User: The target is uncharacterized protein MJ0365 from Methanocaldococcus jannaschii.

Target sequence: MAKAIIDIETTGLNPMEHRIVAIGVKLGDRDIILMDESEYYLLVNFWDTVEKEGIEKIIGFNIDFDWQFLKLRSLYHRLKIKHFRKYQGRVDLRQILNGSGGQYRKGTKLVDYCRFLGIDVPEDDANGSEIPELWEKFEEEGDEEAKRKICEHLKRDLERTWELYKILVDCGLIEE

Starting nanobody, numbered sequentially: QLQLVETGGGLVKPGGSLRLSCVVSGFTFSAYIYAWVRQAPGKELEWVSSIRVVTGRTYYEDSVKGRFTISTDNAKNTLYLQMSSLKPEDTAVYYCARNRGGPPRRVSSMKHWGQGTQVTVSS

In silico complex, binder last:
Amino acid sequence: MAKAIIDIETTGLNPMEHRIVAIGVKLGDRDIILMDESEYYLLVNFWDTVEKEGIEKIIGFNIDFDWQFLKLRSLYHRLKIKHFRKYQGRVDLRQILNGSGGQYRKGTKLVDYCRFLGIDVPEDDANGSEIPELWEKFEEEGDEEAKRKICEHLKRDLERTWELYKILVDCGLIEE
Amino acid sequence: QLQLVETGGGLVKPGGSLRLSCVVSGFTFSAYIYAWVRQAPGKELEWVSSIRVVTGRTYYEDSVKGRFTISTDNAKNTLYLQMSSLKPEDTAVYYCARNRGGPPRRVSSMKHWGQGTQVTVSS
Repeated sequence: MAKAIIDIETTGLNPMEHRIVAIGVKLGDRDIILMDESEYYLLVNFWDTVEKEGIEKIIGFNIDFDWQFLKLRSLYHRLKIKHFRKYQGRVDLRQILNGSGGQYRKGTKLVDYCRFLGIDVPEDDANGSEIPELWEKFEEEGDEEAKRKICEHLKRDLERTWELYKILVDCGLIEE
Repeated sequence: QLQLVETGGGLVKPGGSLRLSCVVSGFTFSAYIYAWVRQAPGKELEWVSSIRVVTGRTYYEDSVKGRFTISTDNAKNTLYLQMSSLKPEDTAVYYCARNRGGPPRRVSSMKHWGQGTQVTVSS
């Protein structure tokens, strides 16, 4: 049974109005970064990855945000999905650390826990709030540097989330 | 890099027909929802029709159903609007537009726009 760290980048917070621009999938030490100008093909590739890698569980910091986007954007495109059910198929690191709360962008952030626990958080030229503007530069102007910044932000968040997950497992807050 | 260019507008008598074309520059044409949106003189933008290119699913505003047909030619990256049984109230500038990923029937879902082509229906 494979499990993956999942993180997404979007053009906004409402999946009924905004698209996913990138999806990161971390399988142990291996990263798969999905980006496409077409959200349709981005999602087709994601669901193909889920099937090919046998992913049964997704893990993330505020994973319900990512899942809501994956679900609703896939429905928008009439794609078949795998349902990652709460608790059985999804592990939310923010919920474990904060207690209750499933609302995205509330409470303590991933980087706050990383700093508290000594996980390396180097200075970063892009953060999550910059993603919509970076995507617009790429889409409207062909700015490849903006695309690279999105990709690098996503890779860094995958690594941070993975390091946090390992600590939670080692300390017994998550049972494998 | 994305450009949308409309052609095919003109003057036509009531009951006549026109075919609008929109050539889309770019390599992701088939993965999007495209729309025709019109603006009559002194009026707000009005959504007319949309197509989800991947599936061919179409959507029409009620006043144009049965008279207008939206279609695509994927080999030419071209969106069409075949208009028939034209009425004076169809007089407008017609724009093609690409949906950003929102509801297919809303003007506010459209992000990338062409420059428009004038359609005039007059006796």

Expert: Every structure and binding outcome here comes from prediction rather than measurement.

User: What would you expect R100Y and H112R in the binder to do to binding?

Expert: Probably weaken it. Both sit in CDR3, but neither the start nor the mutant docks convincingly, so contacts cannot explain why. The start remains the parent, the design on which further edits are made.

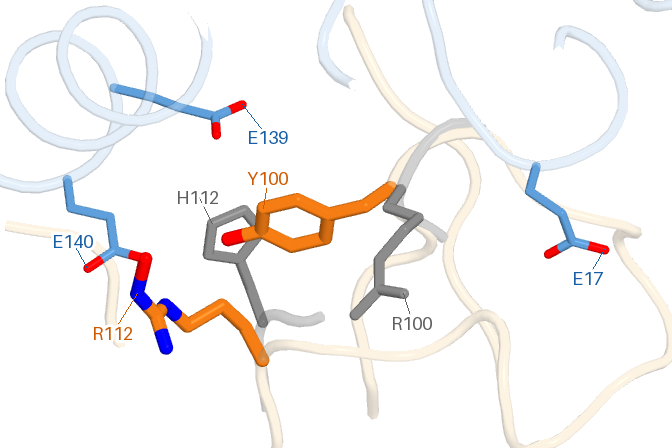
R100Y and H112R with target Glu17, Glu139 and Glu140, showing old side chains in gray, new ones in orange and target residues in blue. Dashes in these pictures mark polar contacts in a single prediction; only those that persist from model to model count as bonds in the text.

User: Rate V54P, R100N and K111T together: helps, hurts, or neutral?

Expert: Hurts, by prediction. These edits put proline in CDR2 and remove two positive charges from CDR3. The binder's placement stays uncertain, and they are dropped.

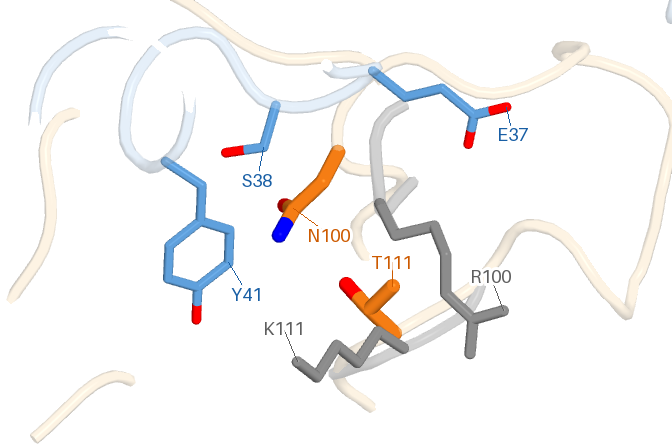
R100N and K111T with target Glu37, Ser38 and Tyr41, the parent overlaid on the mutant's pose.

User: Is the G101M mutant predicted to bind less well than the parent?

Expert: Yes, that is the prediction. Methionine replaces a flexible CDR3 glycine, but there is no dependable pose to interpret. Gly101 stays.

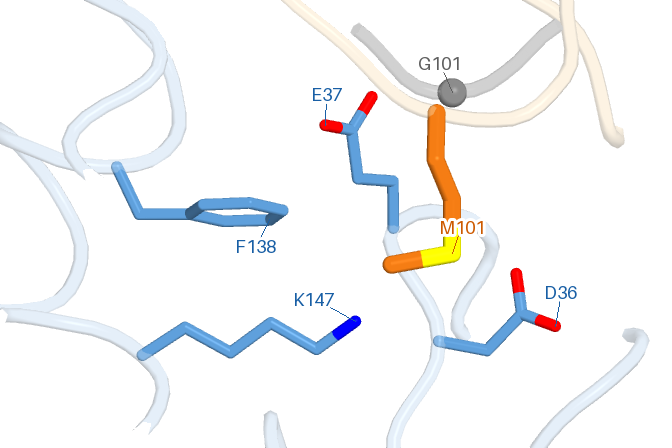
G101M with target Asp36, Glu37, Phe138 and Lys147, the parent overlaid on the mutant's pose.

User: Is the binder improved by I33T, R52K and K111T?

Expert: It appears not; predicted binding worsens. With one edit in each CDR and still no settled interface, the cause is unclear. The parent stands.

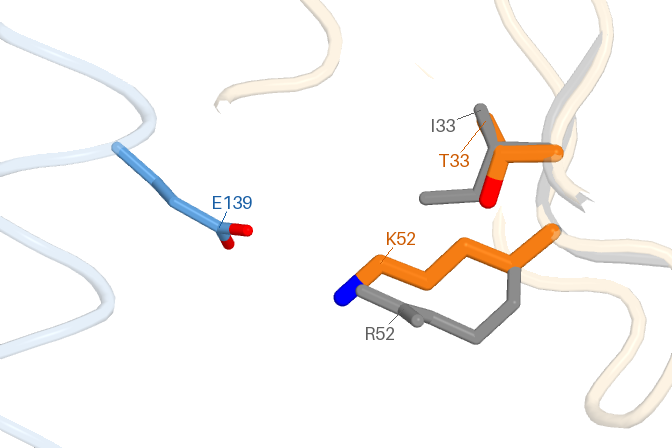
I33T and R52K with target Glu139, the parent overlaid on the mutant's pose.

User: What would you expect V54P with K111S to do to binding?

Expert: Probably weaken it. This mutant again pairs a CDR2 proline with loss of the CDR3 lysine, and again offers no trustworthy contacts. Neither edit is kept.

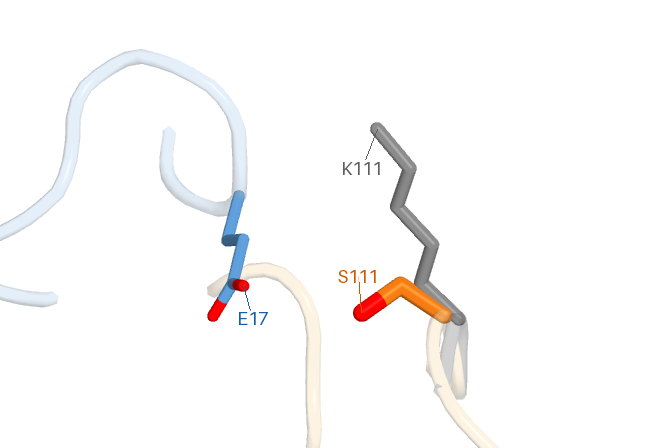
K111S with target Glu17, the parent overlaid on the mutant's pose.

User: Rate R57Y: helps, hurts, or neutral?

Expert: Helps, in the prediction, and this mutant becomes the parent. The binder now takes a defined pose. Yet its new CDR2 residue, Tyr57, makes no consistent contact with the target, so direct contacts do not explain the gain.

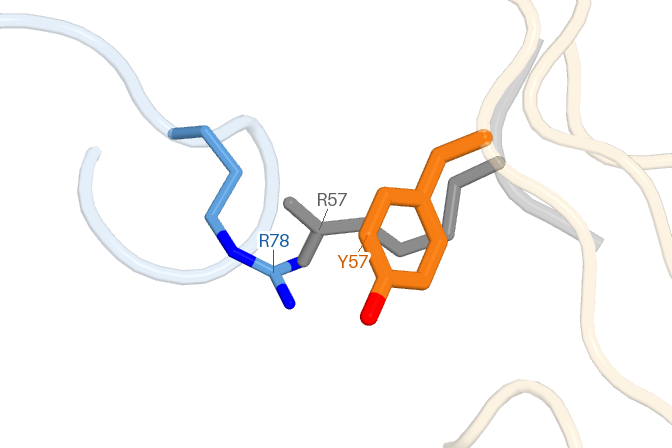
R57Y with target Arg78.

User: Would a mutant with R52L and G101W be expected to bind less well than this parent?

Expert: No, about as well, by prediction. In CDR2, Arg52 hydrogen-bonds to the backbone of target Tyr76 but lies near the similarly charged target Arg78. Leu52 loses both the bond and the likely repulsion, only grazing target Tyr76 and His77.

In CDR3, Trp101 keeps glycine's backbone hydrogen bond to target Arg73 and adds packing against target Arg19, Glu39 and His77. The pose shifts and CDR1 trades contacts, so gains and losses may cancel. The parent stays.

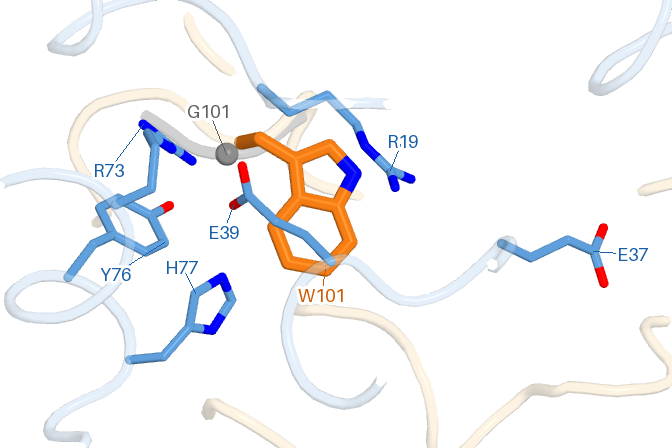
G101W with target Arg19, Glu39, Arg73 and His77.

User: Is the binder improved by R52F and G102F?

Expert: It appears not; predicted binding worsens sharply. The parent's Arg52 and CDR3 Gly102 both hydrogen-bond with target Tyr76, whereas the mutant has no reliable pose. Two bulky rings may crowd this patch, or the loop may need glycine's flexibility. Both edits are dropped.

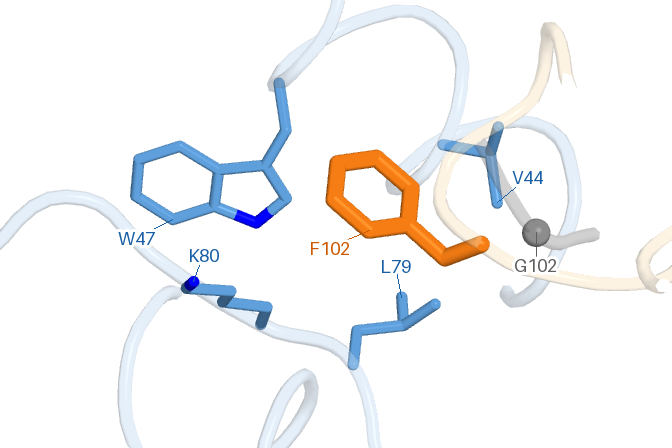
G102F with target Val44, Trp47, Leu79 and Lys80, the parent overlaid on the mutant's pose.

User: What would you expect F27S and Y32K to do to binding, if anything?

Expert: Probably nothing. In CDR1, Phe27 rests against target Glu37, and Ser27 hydrogen-bonds to it instead. Tyr32 bonds to that glutamate's backbone, while Lys32 leans on target Ser38. Binder Thr28 gains a hydrogen bond to target Glu37, but binder Lys111 loses its salt bridge to target Glu139. The exchange looks even, and the parent stays.

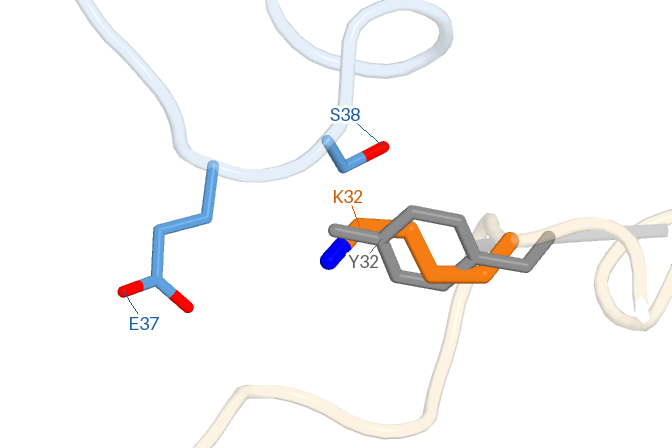
Y32K with target Glu37 and Ser38.

User: Rate T28Q, Y32L and R100N: helps, hurts, or neutral?

Expert: Neutral, as modelled, so none is kept. Gln28 packs against target Glu37 and bonds to it through its own backbone, where Thr28 only brushes it. Leu32 gives up tyrosine's hydrogen bond, and binder position 100 hardly reaches target Glu17 either way. Binder Gln1 and Ala31 gain backbone hydrogen bonds, perhaps offsetting Lys111's lost salt bridges to target Glu136 and Glu139.

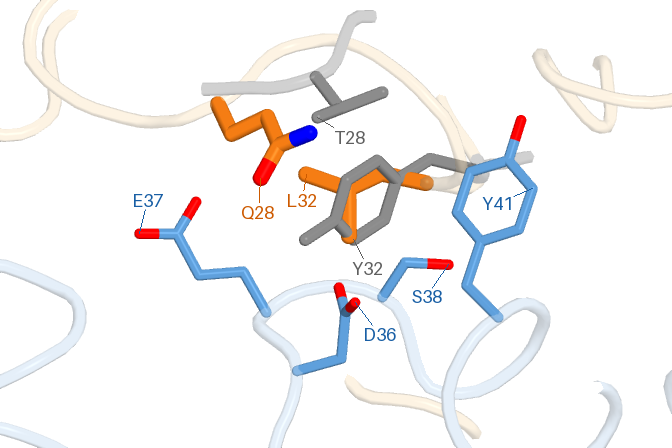
T28Q and Y32L with target Asp36, Glu37, Ser38 and Tyr41.

User: Is a mutant with G101W and P103Y predicted to bind less well than the parent?

Expert: Yes, its predicted binding is far weaker, and neither edit is kept. In the parent's CDR3, the Gly101 backbone bonds to target Arg73 and Pro103 grazes target Met16; the mutant no longer docks reliably. Since Trp101 is tolerated alongside R52L, suspicion falls on replacing the loop-shaping proline, or on the combined bulk.

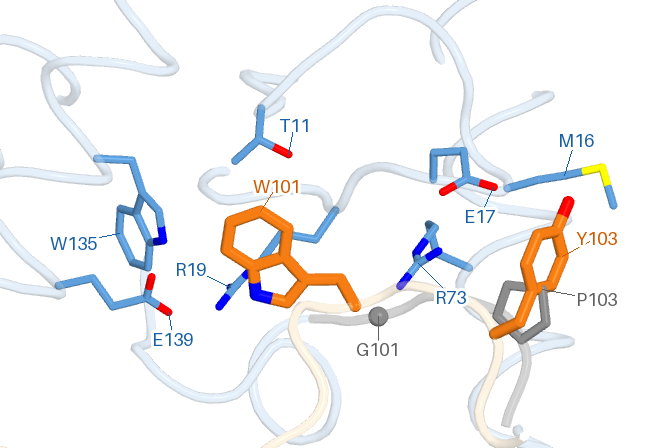
G101W and P103Y with target Met16, Glu17, Arg19 and Arg73.

User: Is the binder improved by Y32H, R52L and V54I?

Expert: It appears so; this mutant is predicted to bind far better, and it becomes the parent. Where Tyr32 bonds to the backbone of target Glu37, His32 both hydrogen-bonds to that residue and lies against it. Ile54, one carbon larger than valine, extends its contact from target Tyr40 to Tyr41 as well, a natural match of aliphatic and aromatic surfaces. Leu52 gives up the bond to target Tyr76 but removes a positive charge beside target Arg78.

Elsewhere, binder Leu2 meets target Glu140, and binder Thr28 and Ala31 engage target Glu37, though some contacts go, including Lys111's salt bridge to target Glu139. R52L brings no net gain alongside G101W, which hints that the other two edits matter, but none is tested alone.

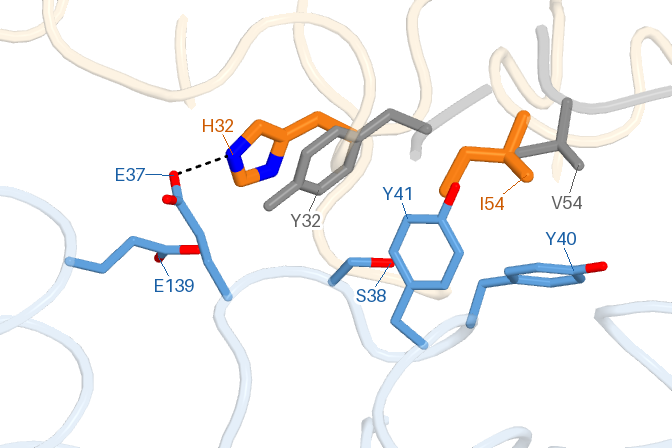
Y32H and V54I with target Glu37, Ser38, Tyr40 and Tyr41.

User: What would you expect H32Y and I54P to do to binding?

Expert: Probably weaken it. Tyr32 hydrogen-bonds to target Glu37 without histidine's packing, and Pro54 reaches target Tyr40 but not Tyr41. Binder Leu2 also leaves target Glu140. New polar contacts, including one from binder Tyr57 to target Arg78, apparently fail to compensate. The parent stands.

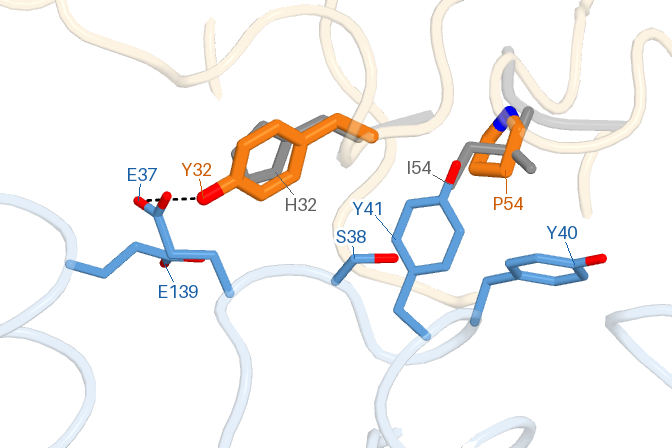
H32Y and I54P with target Glu37, Ser38, Tyr40 and Tyr41.

User: Rate F27H, H32Y and I54P together: helps, hurts, or neutral?

Expert: Hurts, as modelled. Phe27 only skims target Glu37, whereas His27 hydrogen-bonds to it and to the backbone of target Glu139. Tyr32 bonds to both glutamates and retains the packing on Glu37, and binder Arg98 and Lys111 gain salt bridges.

Still, Pro54 again misses target Tyr41, and binder Leu2 and Ala31 again lose their packing. These shared losses suggest that extra polar bonds do not replace close fit here. The edits are dropped.

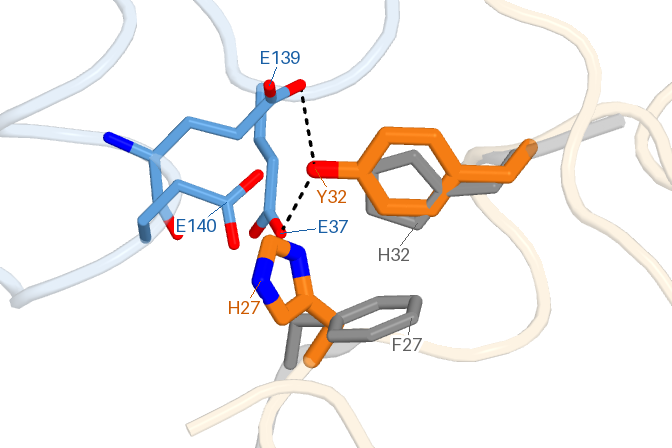
F27H and H32Y with target Glu37, Glu139 and Glu140.

User: Would a mutant with T55I and Y57W be expected to bind less well than the parent?

Expert: No, it is predicted to bind slightly better, and both CDR2 edits are kept. Ile55 preserves threonine's contact with target Tyr40 and adds target Arg78. Trp57 lies against that arginine, as Tyr57 does in the current parent. A greasier side chain and a broader ring may cover the arginine better, though their contributions cannot be separated.

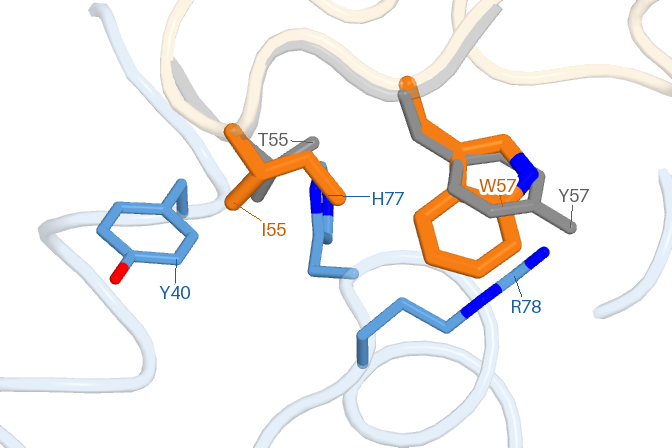
T55I and Y57W with target Tyr40, His77 and Arg78.

User: Which design is best overall?

Expert: The one carrying Y32H, R52L, V54I, T55I and R57W relative to the start. It has a confidently modelled interface and far better predicted binding.

Final sequence: QLQLVETGGGLVKPGGSLRLSCVVSGFTFSAHIYAWVRQAPGKELEWVSSILVIIGWTYYEDSVKGRFTISTDNAKNTLYLQMSSLKPEDTAVYYCARNRGGPPRRVSSMKHWGQGTQVTVSS

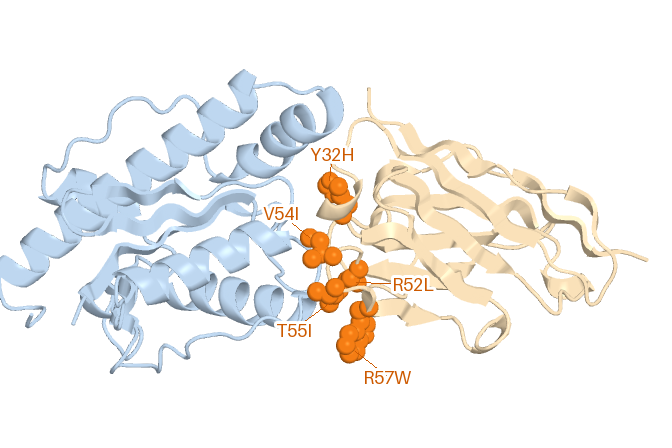
The final complex, with the target pale blue, the binder pale orange and side chains that differ from the start as orange spheres.

User: What does this target want from a binder?

Expert: The predictions favor hydrogen-bonding side chains at binder positions 28 and 32 around target Glu37, isoleucines at 54 and 55 against target Tyr40, Tyr41 and Arg78, and an aromatic ring at 57 on that arginine. In CDR3, they favor positive charges facing acids: Arg100 and Arg106 with target Glu17, and Arg98 and Lys111 with target Glu139. The backbones of binder Gly101 and Gly102 hold target Arg73 and Tyr76.

They disfavor mutants with proline at binder position 54 or large rings at 102 or 103, although each of those edits appears only in combination with others.